A minibinder for a HEPN domain-containing protein

A tyrosine stood out from a helix of the target, a HEPN domain-containing protein, in a site mixing aromatic and charged side chains.

The target sequence was: MIVMAEKEDPVKLHKNGNTLYELGRYEEAKENFLQASELYQKANNFFDAAYALFKAGECEFMLKNYEKAVEYFLKSADLSFKKGFDRFGVSALEYARDCYKALAQNEKVEELEKKIKEIKTKLEELF

The 64-residue minibinder started as: RTPPFRYEDMAKYEPESRKALLAAGFTEEQVDALLDPDTARDFFRGLSVEQQNAVIAAHEKAVQ

Predicted complex (target, then binder):
């Protein structure tokens, strides 16, 4: 059974958000992911916070709200890079780039592709 | 684009995920916890940022 997640437990909010997402209820899923992200940040669980922001971006993407989706993907990327999760940050940038493609903002697509390539090159030096 | 890391997905890429995690320096007990969908999230949360990044890197190698 799908039930509204408890607002004080980020894991339950995250799981409920996933369930709502699979049901196609993207606005409700987004609200659950954003609340989860806030609680994750308060608990210093920064990877899950960045992940929940990424999921909120996916919700906006499915709603075709590409400008808002970009906002969430970039917030996820910024938090990821700040906390050392560079590989996840690149994934978030790739999704932001795809949003700019949907918006036909080719100059921003090119900017992100250059940034993504630069970061990937740096990551290859570490592995 | 590279599939994003998801806790639930590491077990899907066995045996490659186990091999990559062991190569990253995790013990068999740690790998068992990371590859069990019921324990993976909680165990990952308890790791250092450095260890969390190592798990993510291992996942990316396993999905290649």
């Amino acid at each position: 059974m799908i039930v509204m997640a408890e607002k004080e437990d980020p894991v339950k909010l995250h799981k409920n958000g996933n369930t709502l997402y699979e049901l196609g209820r993207y606005e409700e899923a987004k609200e659950n992911f954003l609340q989860a992200s806030e609680l994750y940040q308060k608990a210093n669980n920064f990877f899950d916070a960045a992940y929940a922001l990424f999921k909120a971006g996916e919700c906006e993407f499915m709603l075709k709200n590409y400008e808002k989706a970009v906002e969430y993907f970039l917030k996820s990327a910024d938090l990821s890079f700040k906390k050392g999760f560079d590989r996840f940050g690149v994934s978030a940038l790739e999704y932001a780039r795809d949003c700019y493609k949907a918006l036909a903002q080719n100059e921003k697509v090119e900017e992100l592709e250059k940034k993504i390539k630069e970061i990937k090159t740096k990551l290859e030096e570490l592995f | 684009r590279t599939p994003p890391f998801r806790y639930e997905d590491m077990a899907k890429y066995e045996p490659e995920s186990r091999k990559a995690l062991l190569a990253a320096g995790f013990t068999e007990e740690q790998v068992d916890a990371l590859l069990d969908p019921d324990t993976a999230r909680d165990f990952f949360r308890g790791l250092s940022v450095e260890q969390q990044n190592a798990v993510i890197a291992a996942h990316e190698k396993a999905v290649q």

That tyrosine was target Y51. All structures and effects here came from calculation, not from measurement. Each variant was made from the baseline, the best design so far, and its swaps were kept only if it improved on that design.

The first variant swapped binder Y to V at position 7 and R to S at position 45. The starting design had no reliable placement on the target, so the old contacts were unknown. The pair was predicted to be neutral. Binder S45 hydrogen-bonded to target N45 and D48, while V7 found no lasting partner.

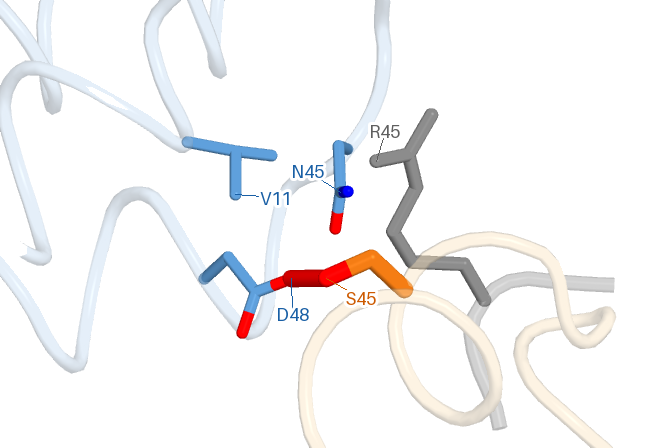
R to S at position 45 near target V11, N45 and D48, with the old side chain gray, the new one orange and target residues blue. In every panel, a dashed line is a polar contact in that particular model; only those that persist from model to model count as bonds in the text.

Next came S to M at position 17 and R to P at position 41, again with no known starting contacts. This variant was expected to be a far stronger binder and became the baseline. Neither new residue steadily touched the target, so the contacts did not explain the gain, and neither swap could be credited alone.

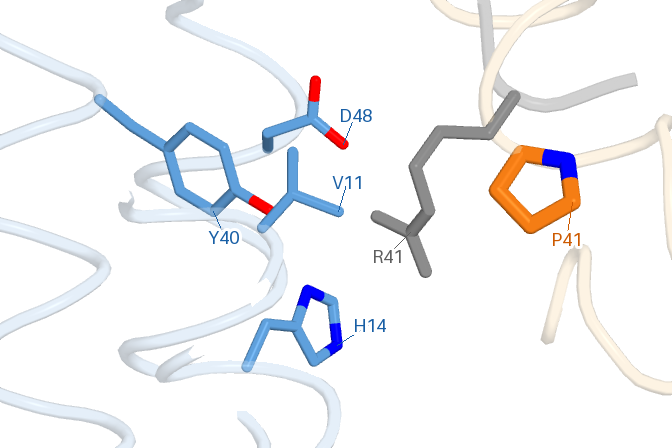
R to P at position 41, with target V11, H14, Y40 and D48.

In a binder loop, F to M at position 5 accompanied R to V at position 6. F5 had rested against target F47, and R6 had formed a salt bridge with target E58, near K55. The combination was predicted to destabilize the complex greatly. M5 still met F47 and V6 reached target Y51, but the salt bridge vanished, as did binder Y7's packing and E8's hydrogen bond with Y51. Those losses probably outweighed the new contacts.

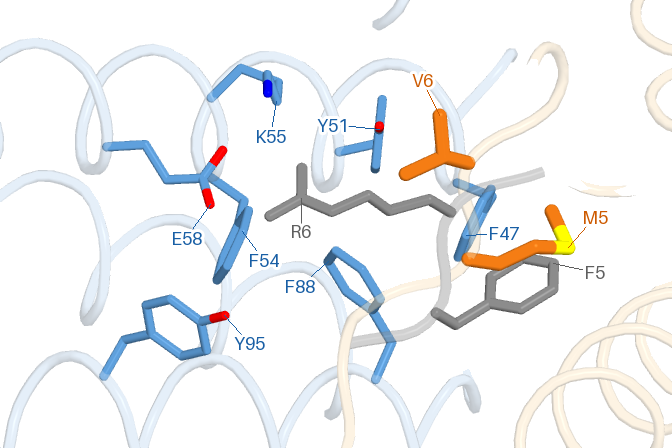
F to M at position 5 and R to V at position 6, with target F47, Y51 and E58.

P to Q at position 41 replaced a helical residue lacking any steady target contact. The swap was expected to enhance affinity and was kept. Q41 hydrogen-bonded to target H14, a likely source of the gain, though glutamine also suits a helix better than proline.

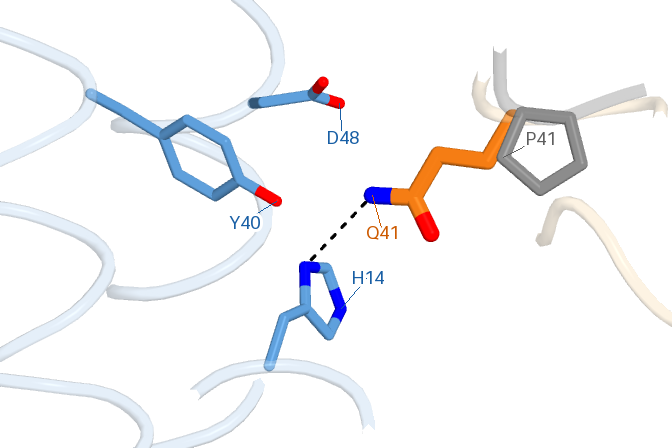
P to Q at position 41, with target H14, Y40 and D48.

That partner of H14 then changed again, Q to E at position 41. The variant was predicted to bind worse. E41 lost the hydrogen bond and only grazed target K15. A carboxylate lacks the amide's donor group and may have been repelled by nearby target D48.

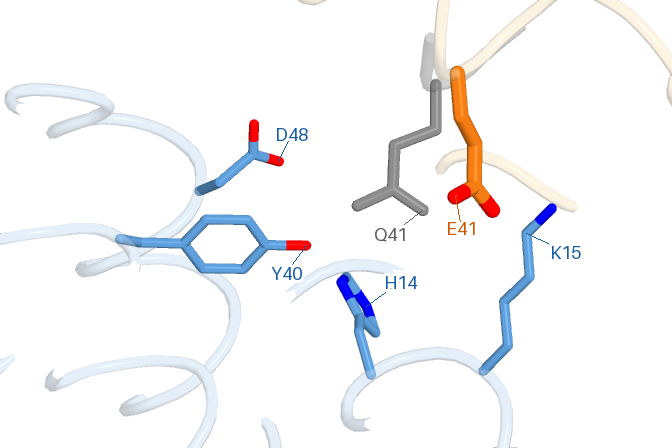
Q to E at position 41, with target H14, K15 and D48.

R to K at position 6 and E to N at position 8 altered the binder's partners for target E58 and Y51, respectively. Together they were predicted to be strongly deleterious. K6 merely brushed Y51, N8 held no contact, and binder Y7 lost its backbone hydrogen bond to Y51, suggesting that the whole segment had loosened.

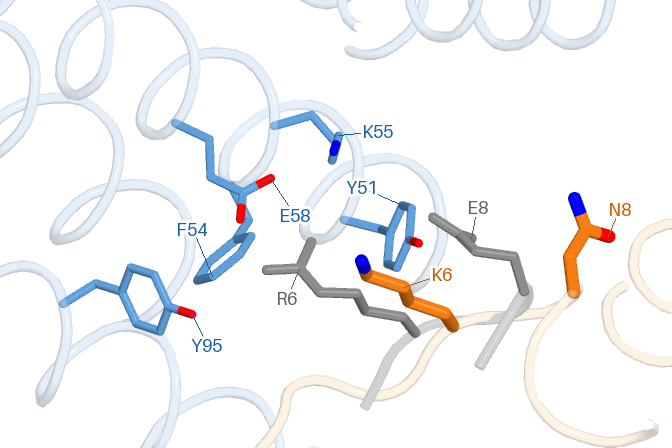
R to K at position 6 and E to N at position 8, with target Y51, K55 and E58.

Another variant combined R to Q at position 1 with A to L at position 54. Binder R1 had lain against target E94 and Y95, hydrogen-bonding to Y95 and pairing with D98, while A54 had no regular partner. Predicted affinity hardly changed. L54 stayed free, and Q1 hydrogen-bonded to target R97. Replacing repulsion near R97 with a bond may have offset the lost salt bridge.

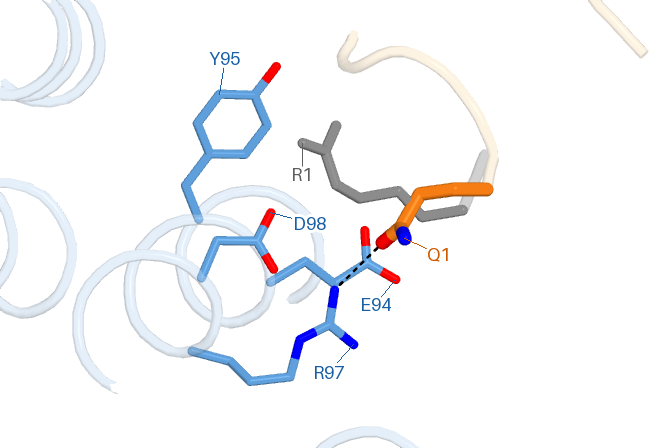
R to Q at position 1, with target E94, Y95, R97 and D98.

D to A at position 42 trimmed a helical side chain that had just skimmed target V11. This was predicted to be neutral. A42 made no persistent contact, as might suit a peripheral position.

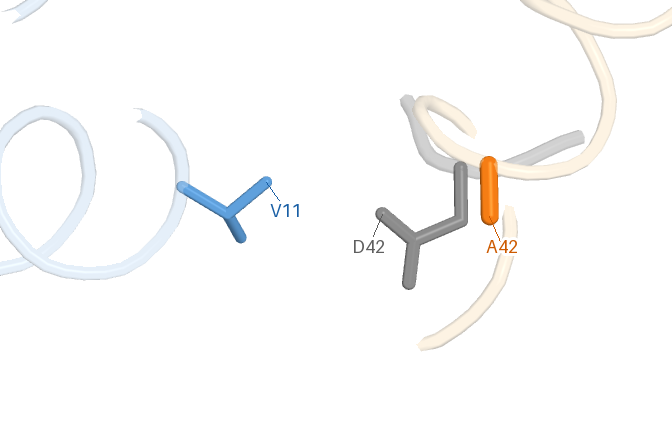
D to A at position 42, with target V11.

In the binder's fifth helix, V to Y at position 49 enlarged a residue lying against target F85. The variant was expected to bind about as well as the baseline. Y49 also lay against F85, so the ring apparently added little.

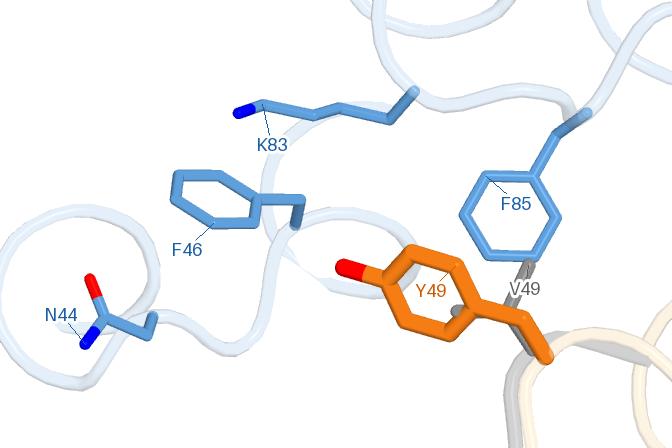
V to Y at position 49, with target F46, K83 and F85.

E to V at position 8 and Q to F at position 41 put hydrophobic side chains where the binder had hydrogen-bonded to target Y51 and H14. A far weaker binder was predicted, and it could no longer be placed reliably. Neither new side chain could supply those bonds, a plausible cause, although their separate effects were unknown.

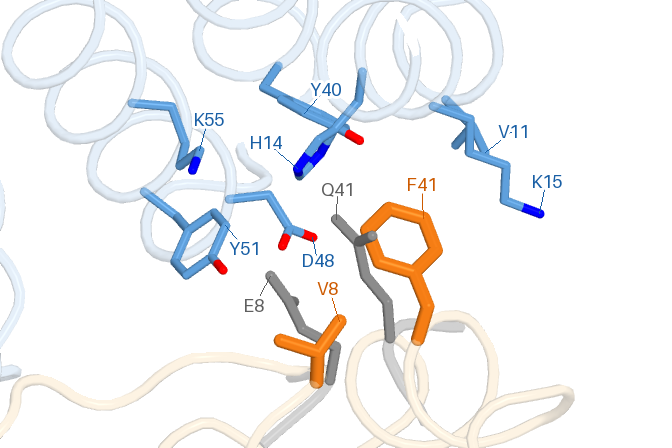
E to V at position 8 and Q to F at position 41, with target H14, D48, Y51 and K55.

N to D at position 53 changed a binder residue that touched target F85 and hydrogen-bonded to the backbone of G84. The swap was expected to reduce affinity sharply. D53 formed a salt bridge with target R87 instead. The target loop probably needed the amide as a donor, and an ion pair did not compensate.

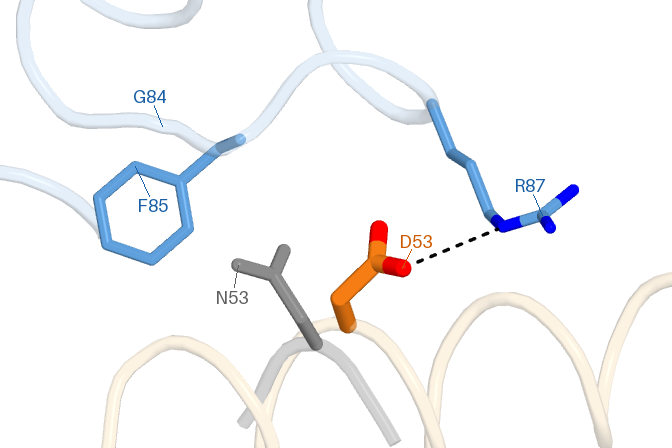
N to D at position 53, with target G84, F85 and R87.

One helical turn along, I to V at position 56 shortened a side chain nestled against target F47 and R87. This was predicted to destabilize the complex. V56 kept both neighbours, but binder N53 lost its packing with target F85. The missing carbon may have left a looser fit.

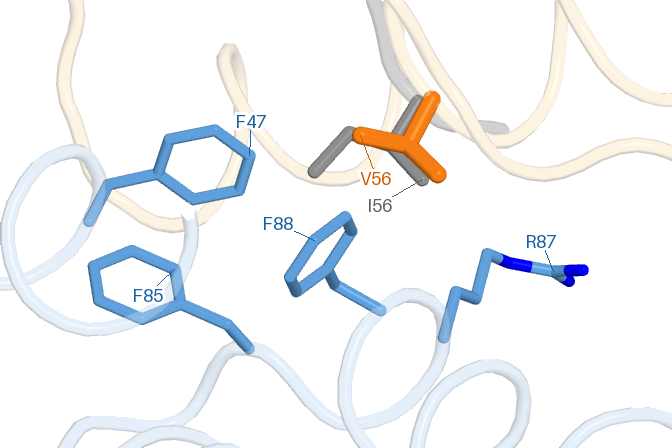
I to V at position 56, with target F47, F85, R87 and F88.

Q to K at position 52 added a charge where the binder leaned on target F85. The variant was predicted to bind better and became the baseline. K52 still met F85, and binder F5 gained contact with target Y51. Lysine's longer aliphatic stem and positive tip may have suited the aromatic surface.

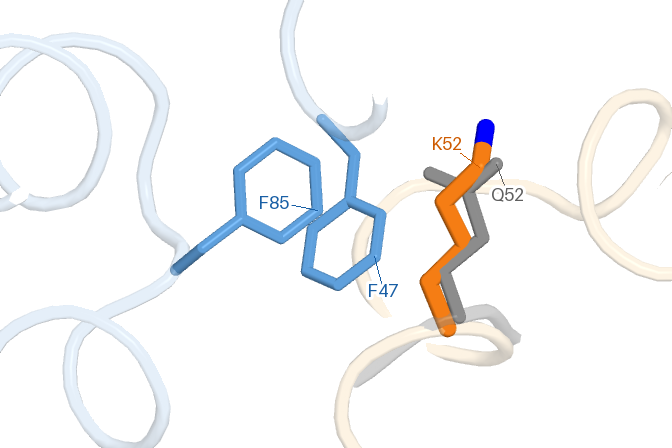
Q to K at position 52, with target F47 and F85.

R to F at position 1 came with Y to M at position 7. R1 had engaged target E94, Y95 and D98, while Y7 had packed among target F47, D48 and Y51, hydrogen-bonding to D48. The result was expected to be a weaker binder. F1 scarcely reached Y95, and M7 retained F47 and Y51 but lost D48. Binder E8 gained bonds to target H14 and N18 as Q41 released H14. Lost polar contacts at either swapped position could have contributed.

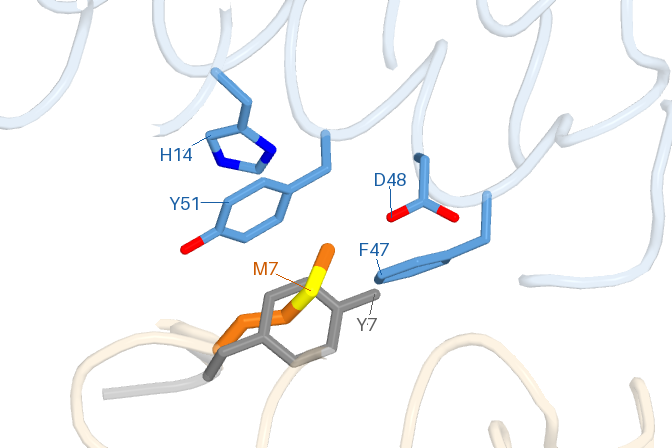
Y to M at position 7, with target H14, F47, D48 and Y51.

R to G at position 6 and I to K at position 56 replaced the partner of target E58 and the side chain against target F47 and R87. The pair was predicted to be severely deleterious. No dependable binding geometry remained to inspect, but a more flexible loop and a charge at a hydrophobic contact were both plausible causes.

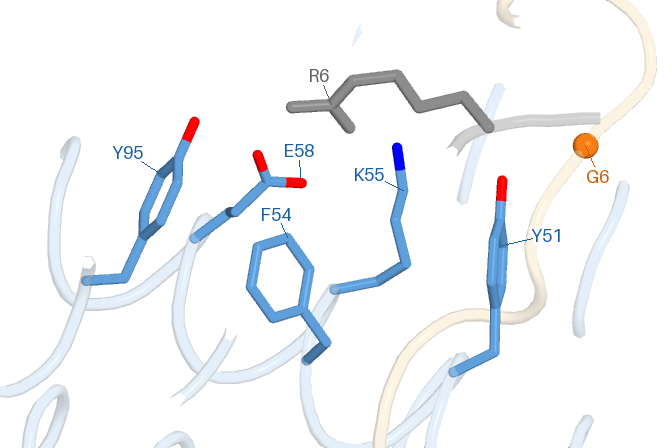
R to G at position 6, overlaid on the baseline's pose, with target Y51, K55 and E58.

D to N at position 36, in a loop, and H to F at position 59, in the fifth helix, involved binder residues with no sustained target contact. They were predicted to be beneficial together, and both were carried forward. Neither new residue engaged the target, leaving the gain unexplained.

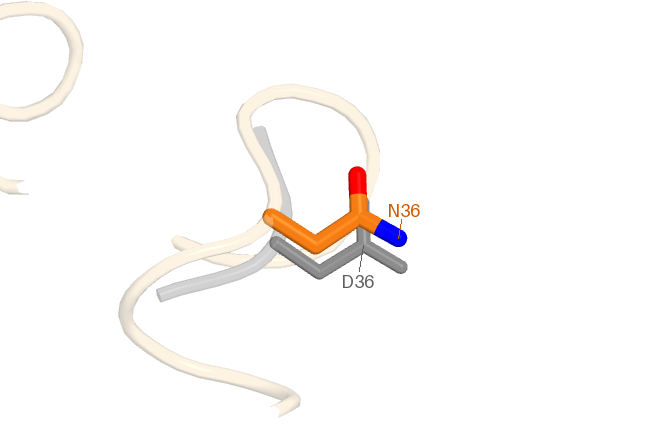
D to N at position 36, with no target residue close enough to draw.

F to R at position 5 was paired with A to L at position 57. Binder F5 had sat among target F47, Y51 and F88, and A57 against target R87. This variant was predicted to bind far worse. L57 still touched R87, but R5 made only a backbone hydrogen bond to Y51. Binder R6 traded target E58 for E22, and E8 lost a salt bridge with target K55. Removing a ring from the aromatic cluster seemed the likelier cause, though it was not isolated.

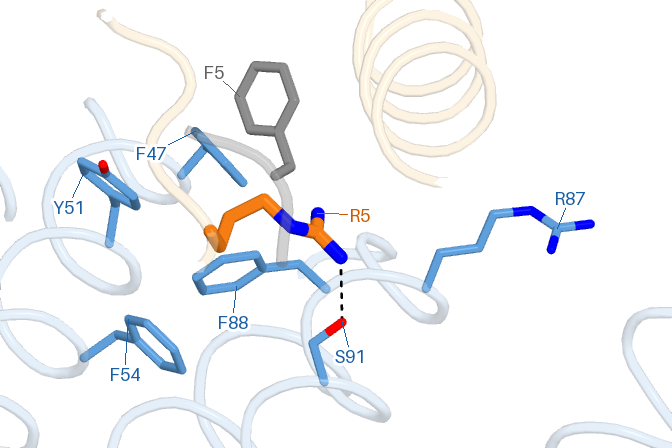
F to R at position 5, with target F47, Y51, F54 and F88.

R to K at position 6, the partner of target E58, was then made alone. It was predicted to be neutral. K6 preserved the salt bridge and touched target Y51, so either positive side chain seemed adequate. This pointed to E to N at position 8, or the combination, in the earlier paired loss, although the baseline had since changed.

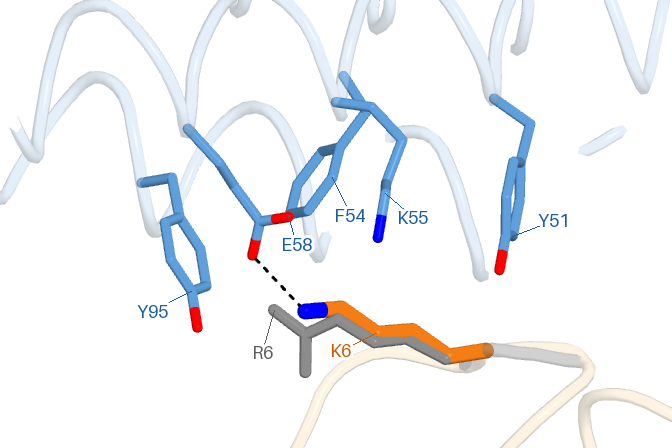
R to K at position 6, with target Y51, K55 and E58.

Y to A at position 7 cut back a residue that packed against target F47 and Y51 and hydrogen-bonded to D48 and Y51. The swap was expected to reduce affinity. A7 had no stable contact, binder F5 lost target Y51 and F88, and binder E8 lost target K55. The tyrosine probably helped position its neighbours once the binder had a settled placement.

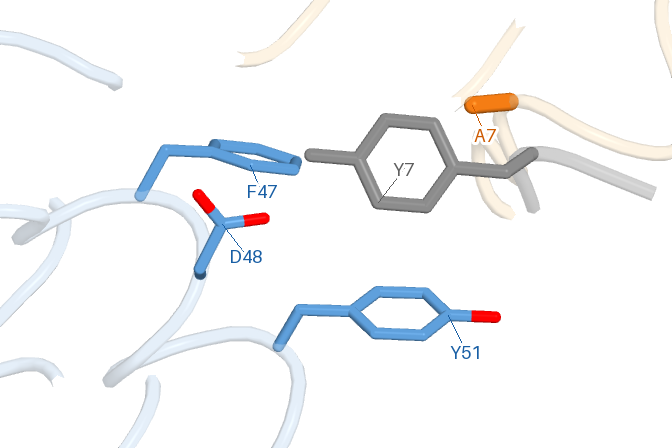
Y to A at position 7, with target F47, D48 and Y51.

The best design overall carried M17, N36, Q41, K52 and F59, and was expected to be a far stronger binder than the start. Its sequence was: RTPPFRYEDMAKYEPEMRKALLAAGFTEEQVDALLNPDTAQDFFRGLSVEQKNAVIAAFEKAVQ

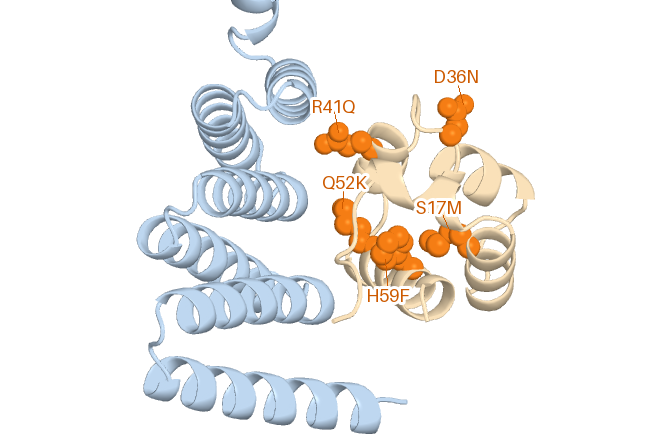
The final complex, with the target pale blue, the binder pale orange and side chains that differ from the start as orange spheres.

The predictions favored a binder that covered the target's aromatic patch and made polar bonds around it. Aromatic residues at binder positions 5 and 7 met target F47 and Y51, while isoleucine at 56 fitted against F47 and R87 better than valine. Around these, the preferred side chains were a positive one at 6 for target E58, glutamate at 8 for Y51 and K55, and lysine at 52 beside F47 and F85. Neutral amides suited position 41, which in the final model bonded to target H14, Y40 and D48, and position 53, facing the G84 backbone. Positions 42 and 49 tolerated the swaps tried.

The predictions argued against acids at binder positions 41 and 53, alanine at 7 and a shorter side chain at 56. With less certainty, because those swaps came in pairs, they also argued against removing the ring at 5 or the charges at 6 and 8.